Designing a nanobody against a sorting domain protein from Pricia

The target was a T9SS type A sorting domain-containing protein from the bacterium Pricia, and the binder was a nanobody of 116 residues. All structures and binding effects here were computational predictions, with no experimental measurements behind them.

Target sequence: MRIFYFSLFLLLTFTLTAQEPADFLNGRKLGTSEVKLYPNPTFGGVVNILTQANADKEITVYDVFGEVVLKDQINGKTLDVSRLAPGVYVLQISEGQQTITRKLVVK

Starting nanobody: QVQLVESGGGLVRTGGSLRLSCAASGSIFSIAIAKWYRQAPGLQREWIATIFPGGISFYASSVEGRFTGSRENEETVYLYLNNLEPEDTAVYYCEVEFFGSDPSYWGQGTQVTVSS

Predicted structure:
């Protein structure tokens, strides 16, 4: 009588402790590029976000608590802030690989 | 996942000062919003500070002028507590939030006790 051999799949538990997880968080590096935001203060309506590249931008507006109050994608310099109540805000401006923050005062 | 560890709490007399630390498991504070909260026994959690990348910060009126946040480096944010009063006694929490609306992350808290 003959018993045939059963080959079992060896699972090697890896020990890669120091192997870097993707540097995926670094893909959102804070930029140092010059950005002009005007008018600031504003009385509402439209503000201009002037960058050297003047490329498409993703804008996230935060209140002082860090809560998102406006998100917009603009393909120039003009952001509509007419819906913001009077107050102090922080604009996160993402353009290409750069992310920049600026304070905005709405009166 | 990001891990946060608050430290620097302790017992201090009225009028004293402490420096709280929020240490992250990675180099995140160049791109993360750091928020500080506190919770006294039997009370709701209270927002006390928001610290944005690039040095912009805001404070609750109850602590403005006494508390100051700073970004020490990409791994650590501080909260300096000055002129402490017994009413500042609480567990202090750090929260981080990344740009682009990722879920927020919280530490375990650090106890601050201000004796009269």

Numbering runs sequentially along each chain and follows no antibody scheme. The target's site combined strand residues, including Tyr62, Val88, Val90, Gln92 and Thr101, with a loop running from Asp63 to Glu67. The nanobody met it with all three CDR loops and framework Trp47. Each trial was compared with the best design so far, called the parent.

Trial 1 changed the nanobody's phenylalanine 99 to leucine. Phe99, in CDR3, had packed against the target's Gln92, Thr99 and Thr101. Predicted binding stayed put, and the parent was retained. In a shifted pose, the leucine kept Gln92 and traded the threonines for Tyr62. The smaller hydrophobic side chain seemed to recover about as much as it gave up.

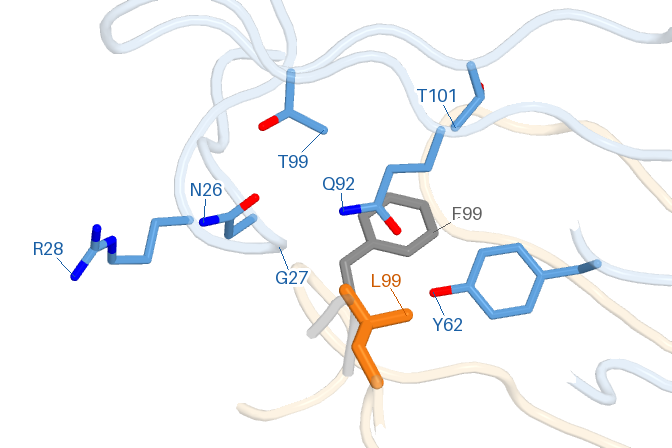
Phenylalanine 99 to leucine near the target's Tyr62, Gln92, Thr99 and Thr101, with the old side chain in gray, the new one in orange and target residues in blue. These views use one predicted model apiece and draw its polar contacts as dashes; a bond that most other predictions lack is treated as absent in the text.

Trial 2 combined phenylalanine 52 to serine with phenylalanine 98 to leucine. Phe52, in CDR2, had rested on the target's Tyr62 and Val90, while Phe98, in CDR3, had no steady target contact. The model expected binding to fall sharply, and the pair was dropped. No reliable pose emerged. Serine probably could not cover the hydrophobic surface under the ring, though Phe98 may also have mattered for the shape of its loop.

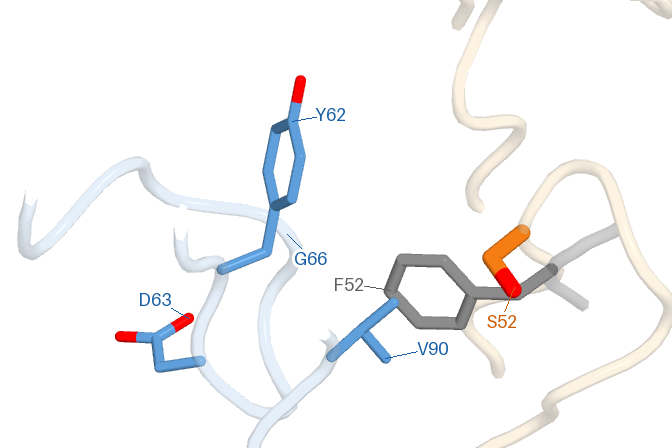
Phenylalanine 52 to serine, with the target's Tyr62, Asp63, Gly66 and Val90.

Trial 3 changed lysine 35 to threonine in CDR1. The lysine had lain against the target's Gly66 and formed a salt bridge with Glu67. The variant showed a large loss in predicted affinity and was discarded. It could not be placed on the target with confidence. Threonine is short and uncharged, so the likely cause was losing both the reach and the charge needed to pair with Glu67.

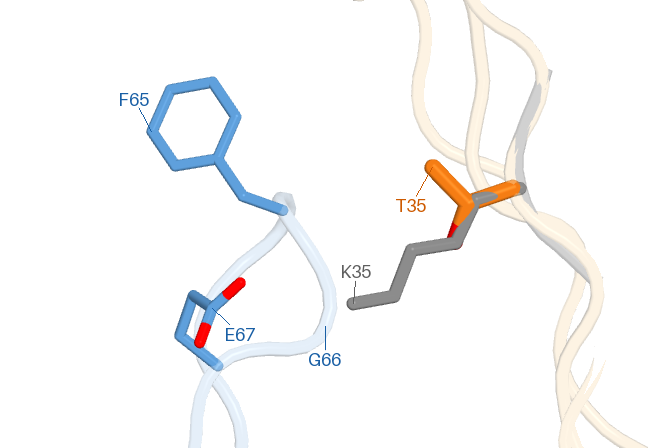
Lysine 35 to threonine, laid onto the parent's pose beside the target's Phe65, Gly66 and Glu67.

Trial 4 changed phenylalanine 58 to tyrosine. This CDR2 ring had packed against the target's Val64, Val88, Val90 and Lys103. According to the model, the variant should bind far less tightly than the parent, which therefore stayed. There was no trustworthy pose to inspect. Tyrosine adds only a hydroxyl, but among valines that group may have lacked room or a hydrogen-bonding partner.

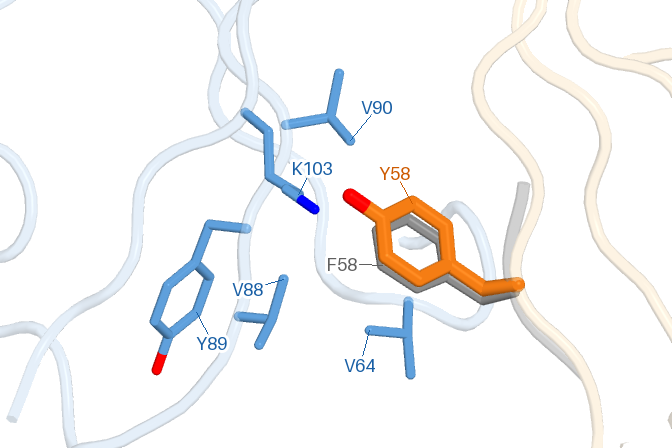
Phenylalanine 58 to tyrosine, laid onto the parent's pose with the target's Val64, Val88, Val90 and Lys103.

Trial 5 paired threonine 50 to leucine with glycine 54 to tryptophan, both in CDR2. Thr50 had hydrogen bonded to the backbone of the target's Val64 and packed on Phe65, while Gly54 only grazed Thr101. The predicted effect on binding was strongly unfavorable, and neither replacement was kept. The complex became uncertain. Leucine lacks threonine's hydroxyl, and tryptophan adds great bulk where there had been no side chain, so either could have been responsible.

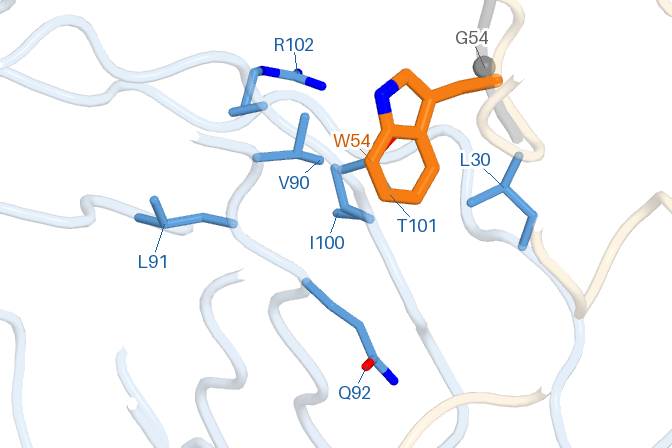
Glycine 54 to tryptophan, laid onto the parent's pose near the target's Val90, Gln92, Thr101 and Arg102.

Trial 6 changed isoleucine 56 to valine. Ile56, in CDR2, had touched the target's Val90, Arg102 and Lys103. Predicted binding went down steeply, so the parent stood. The model found no dependable pose. Shortening the side chain may have loosened its packing, although the contacts alone did not explain so large an effect from one carbon.

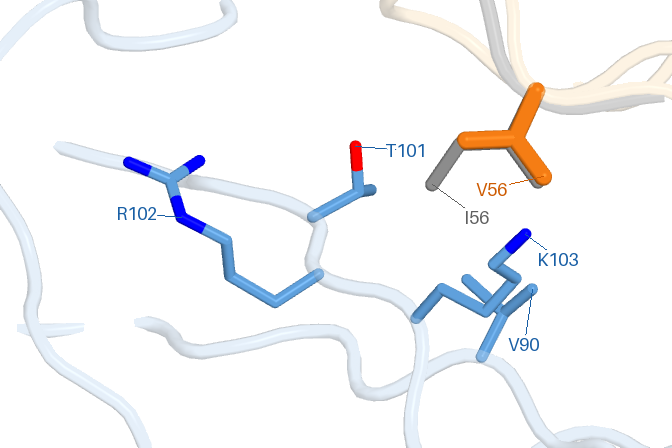
Isoleucine 56 to valine, laid onto the parent's pose with the target's Val90, Thr101, Arg102 and Lys103.

Trial 7 combined isoleucine 31 to aspartate with threonine 50 to glutamine. Ile31, in CDR1, had no regular contact with the target, and Thr50 had held the target's Val64 backbone and Phe65. For this pair, binding was expected to fall a long way, and it was set aside. No convincing pose remained. Glutamine can hydrogen bond but may have been too long for the threonine's place, and the new charge in CDR1 could not be ruled out.

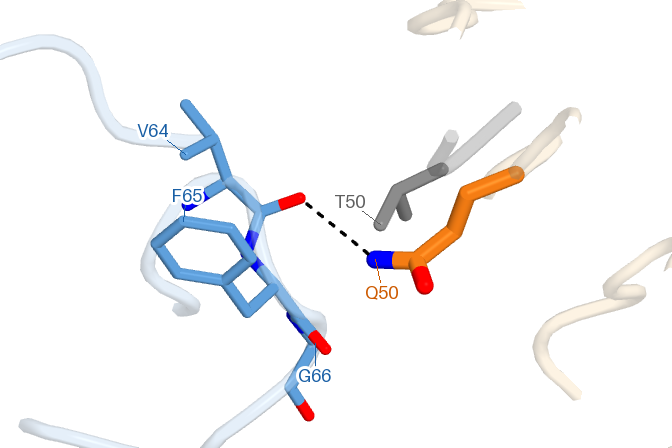
Threonine 50 to glutamine, with the target's Val64, Phe65 and Gly66.

Trial 8 changed phenylalanine 29 to asparagine and serine 30 to glycine. Neither CDR1 residue had touched the target consistently. The variant gained predicted affinity and became the parent. The new residues made no steady contacts either, but the pose moved. The nanobody's Pro53 lost its backbone hydrogen bond to the target's Thr101, and Ile56 came off Val90 and Lys103. The contacts did not explain the gain. A change in CDR1 shape was plausible, but neither replacement could be credited alone.

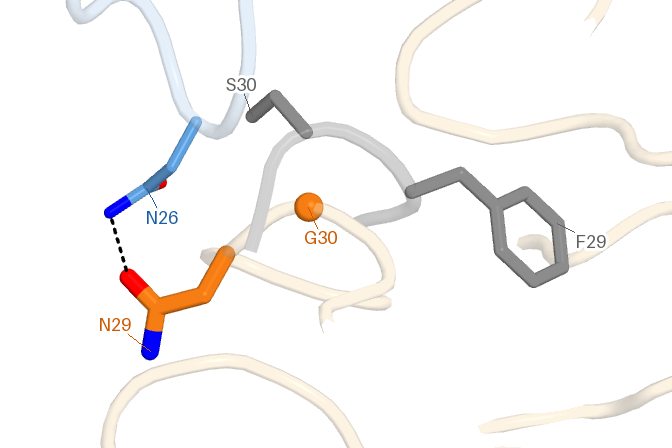
Phenylalanine 29 to asparagine and serine 30 to glycine, with the old binder laid onto the new pose near the target's Asn26.

Trial 9 paired asparagine 29 to histidine with phenylalanine 52 to tryptophan. Asn29 had no lasting target contact, whereas Phe52 had sat on the target's Tyr62 and Val90. This variant was expected to bind much more weakly than the parent and was not kept. Its placement was unreliable. Together with the serine variant, it suggested that position 52 needed a ring of about phenylalanine's size, though both trials carried a second replacement.

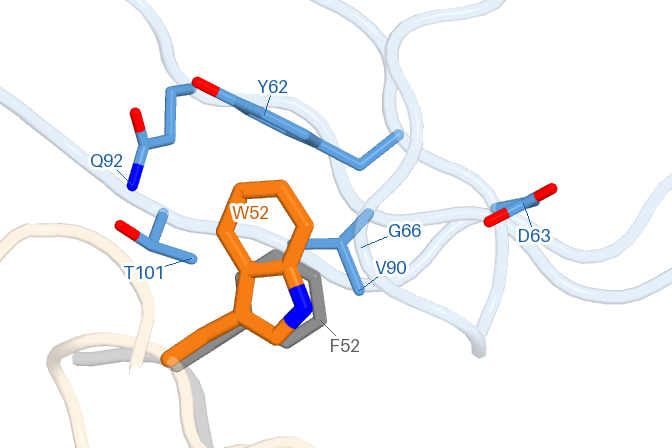
Phenylalanine 52 to tryptophan, laid onto the parent's pose near the target's Tyr62, Gly66, Val90 and Gln92.

Trial 10 changed phenylalanine 99 to tryptophan. In the current parent, Phe99 had packed on the target's Leu25 and Thr99. The modelled effect on binding was favorable, and the replacement was carried forward. The pose adjusted, with Trp99 against the target's Arg28, Gln92 and Thr99, and the nanobody's Phe52 now also touching Gly66. Since leucine had been tolerated here earlier, a ring was probably not essential, but the broad indole seemed to cover more of these side chains.

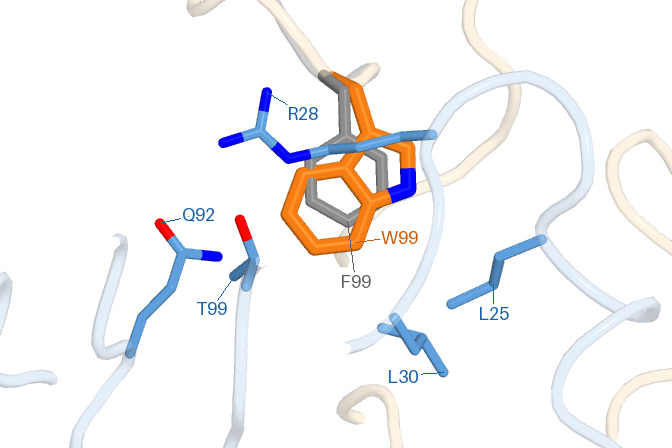
Phenylalanine 99 to tryptophan, with the old binder laid onto the new pose among the target's Leu25, Arg28, Gln92 and Thr99.

Trial 11 changed threonine 50 to isoleucine. The threonine had still bonded to the target's Val64 backbone and leaned on Phe65. Predicted binding went down, and the parent stayed. Isoleucine packed on Val64 and Phe65 without the hydrogen bond, and in the shifted pose the nanobody's Lys35 lost both Gly66 and its salt bridge with Glu67. As leucine and glutamine had also appeared in weaker designs, a short side chain with a hydroxyl seemed best suited to holding this target loop.

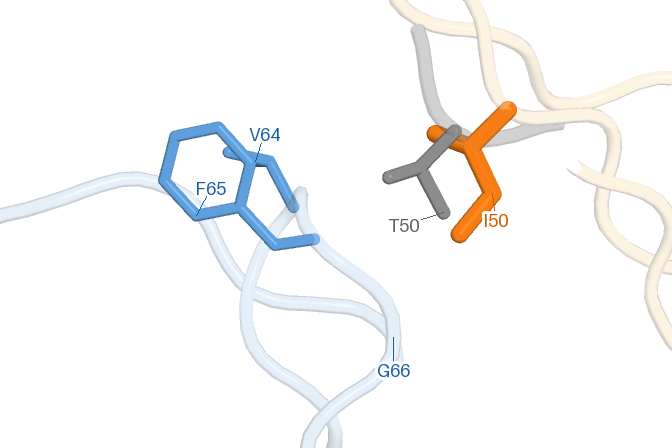
Threonine 50 to isoleucine, with the target's Val64, Phe65 and Gly66.

Trial 12 changed tyrosine 59 to leucine in CDR2. Tyr59 had packed against the target's Phe14, outside the main site. The model expected binding to hold, so the parent was unchanged. The pose shifted and the leucine found no steady partner, which suggested that the Phe14 contact had been worth little.

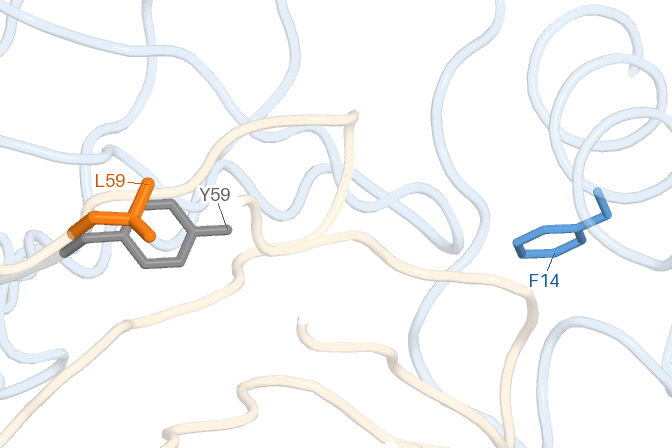
Tyrosine 59 to leucine, with the target's Phe14.

Trial 13 changed alanine 32 to asparagine. This CDR1 alanine had made no consistent contact with the target. The result was a gain in predicted affinity, and the variant became the parent. Asn32 hydrogen bonded to the target's Gln92, while the pose moved and the nanobody's Phe52 left Gly66. The amide probably helped by reaching a polar partner that alanine's methyl group could not use.

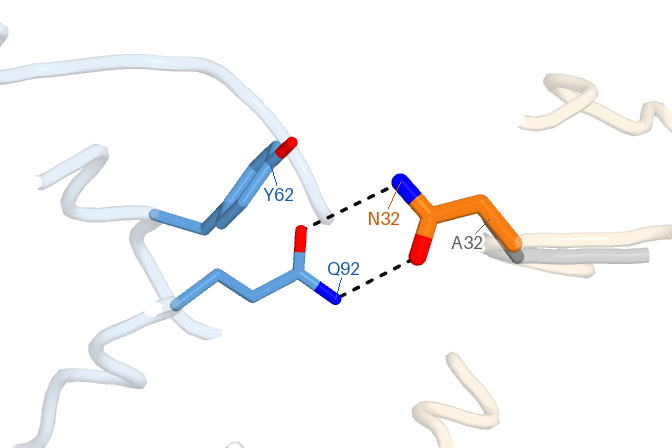
Alanine 32 to asparagine, with the target's Tyr62 and Gln92.

Trial 14 changed isoleucine 28 to glutamate in CDR1. Ile28 had no stable target contact. By the prediction, the variant should bind about as well as the parent, and it was not adopted. Despite a shift in pose, glutamate did not engage the target either, so its charge presumably had nothing to act on.

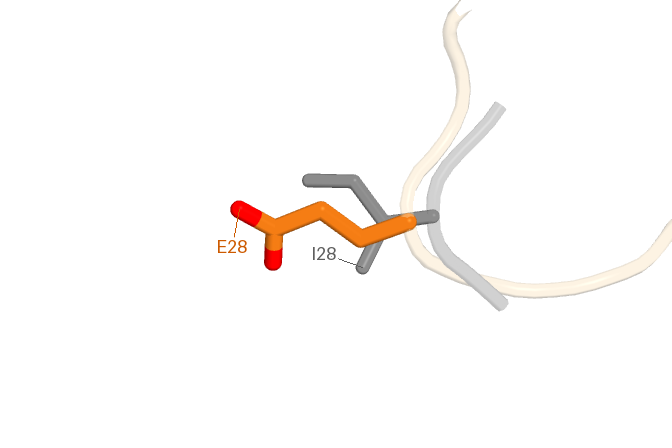
Isoleucine 28 to glutamate, with the old binder laid onto the new pose and no target residue close enough to draw.

Trial 15 changed glycine 55 to aspartate. This CDR2 glycine had not touched the target steadily. The predicted effect on binding was neutral, and the parent remained. The pose moved, but the aspartate gained no regular contact. The loop apparently had room for a small charged side chain without benefiting from it.

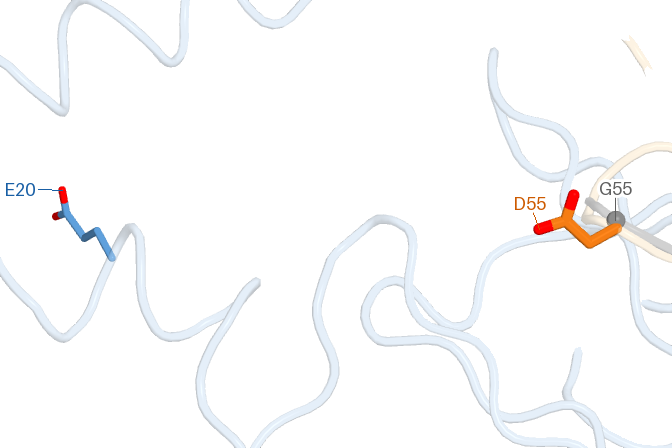
Glycine 55 to aspartate, with the target's Glu20.

Trial 16 changed phenylalanine 58 to valine. The ring had still spanned the target's Val64, Val88, Val90 and Lys103. Predicted binding dropped heavily, and the replacement was rejected. Valine reached only Val64, and a renewed contact between the nanobody's Phe52 and the target's Gly66 did not compensate. With the tyrosine result, this suggested a patch that needed a side chain both large and fully nonpolar.

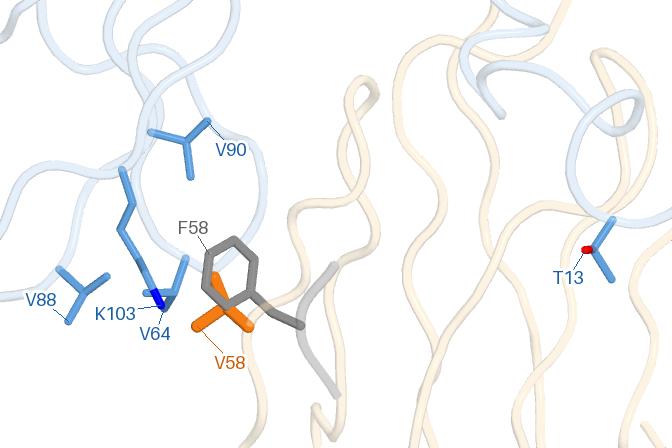
Phenylalanine 58 to valine, with the target's Val64, Val88, Val90 and Lys103.

Trial 17 changed glycine 100 to asparagine in CDR3. Gly100 had no steady partner on the target. Binding was expected to hold level, so the parent was kept. Asparagine made no lasting contact either. In the shifted pose, the nanobody's Lys35 gained a hydrogen bond to the target's Gly66 backbone, which brought no clear predicted benefit.

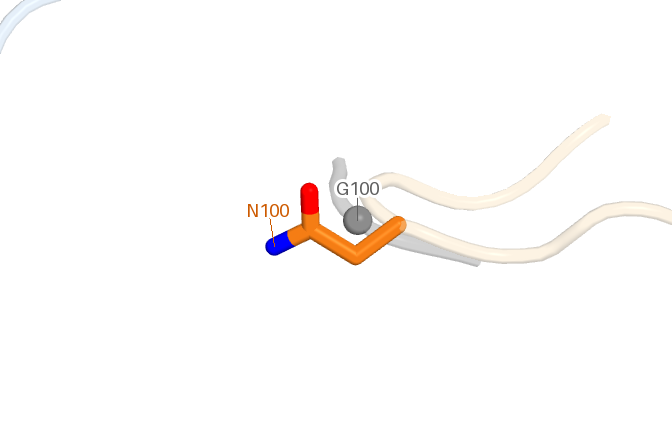
Glycine 100 to asparagine, with no target residue close enough to draw.

The best design overall came from trial 13. It carried phenylalanine 29 to asparagine, serine 30 to glycine, alanine 32 to asparagine and phenylalanine 99 to tryptophan. It was predicted to bind far better than the starting nanobody, with a confidently modelled interface.

Final nanobody: QVQLVESGGGLVRTGGSLRLSCAASGSINGINIAKWYRQAPGLQREWIATIFPGGISFYASSVEGRFTGSRENEETVYLYLNNLEPEDTAVYYCEVEFWGSDPSYWGQGTQVTVSS

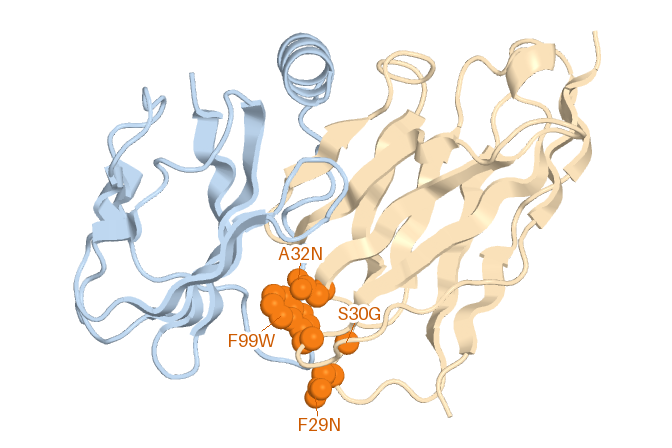
The whole final complex, with the target in pale blue, the binder in pale orange and side chains that differ from the start as orange spheres.

For this target, the predictions favored a closely fitted hydrophobic center. The binder's Phe58 covered the target's Val64, Val88, Val90 and Lys103, its Phe52 lay on Tyr62 and Val90, and its Ile56 ended up against Thr101 and Arg102. Binder Ile33 and Trp47 packed on the target's Tyr62 and Phe65 respectively, though neither was varied. The target's loop called for specific polar partners, namely a short hydroxyl side chain at binder position 50 for the Val64 backbone and a long, positive one at 35 for Glu67.

Around the target's Gln92, the predictions favored asparagine at binder position 32 for a hydrogen bond, and tryptophan at 99, which in the final model also covered the target's Leu25 and Thr99. The Asn29 and Gly30 pair helped without steady contact, while binder positions 28, 55, 59 and 100 were indifferent to the replacements tried. The changes to avoid, on these predictions, were shortening binder residues 35, 56 or 58, adding a hydroxyl at 58 and giving up the one at 50. Resizing Phe52 and adding bulk at Gly54 also looked risky, although those were only tried alongside other replacements.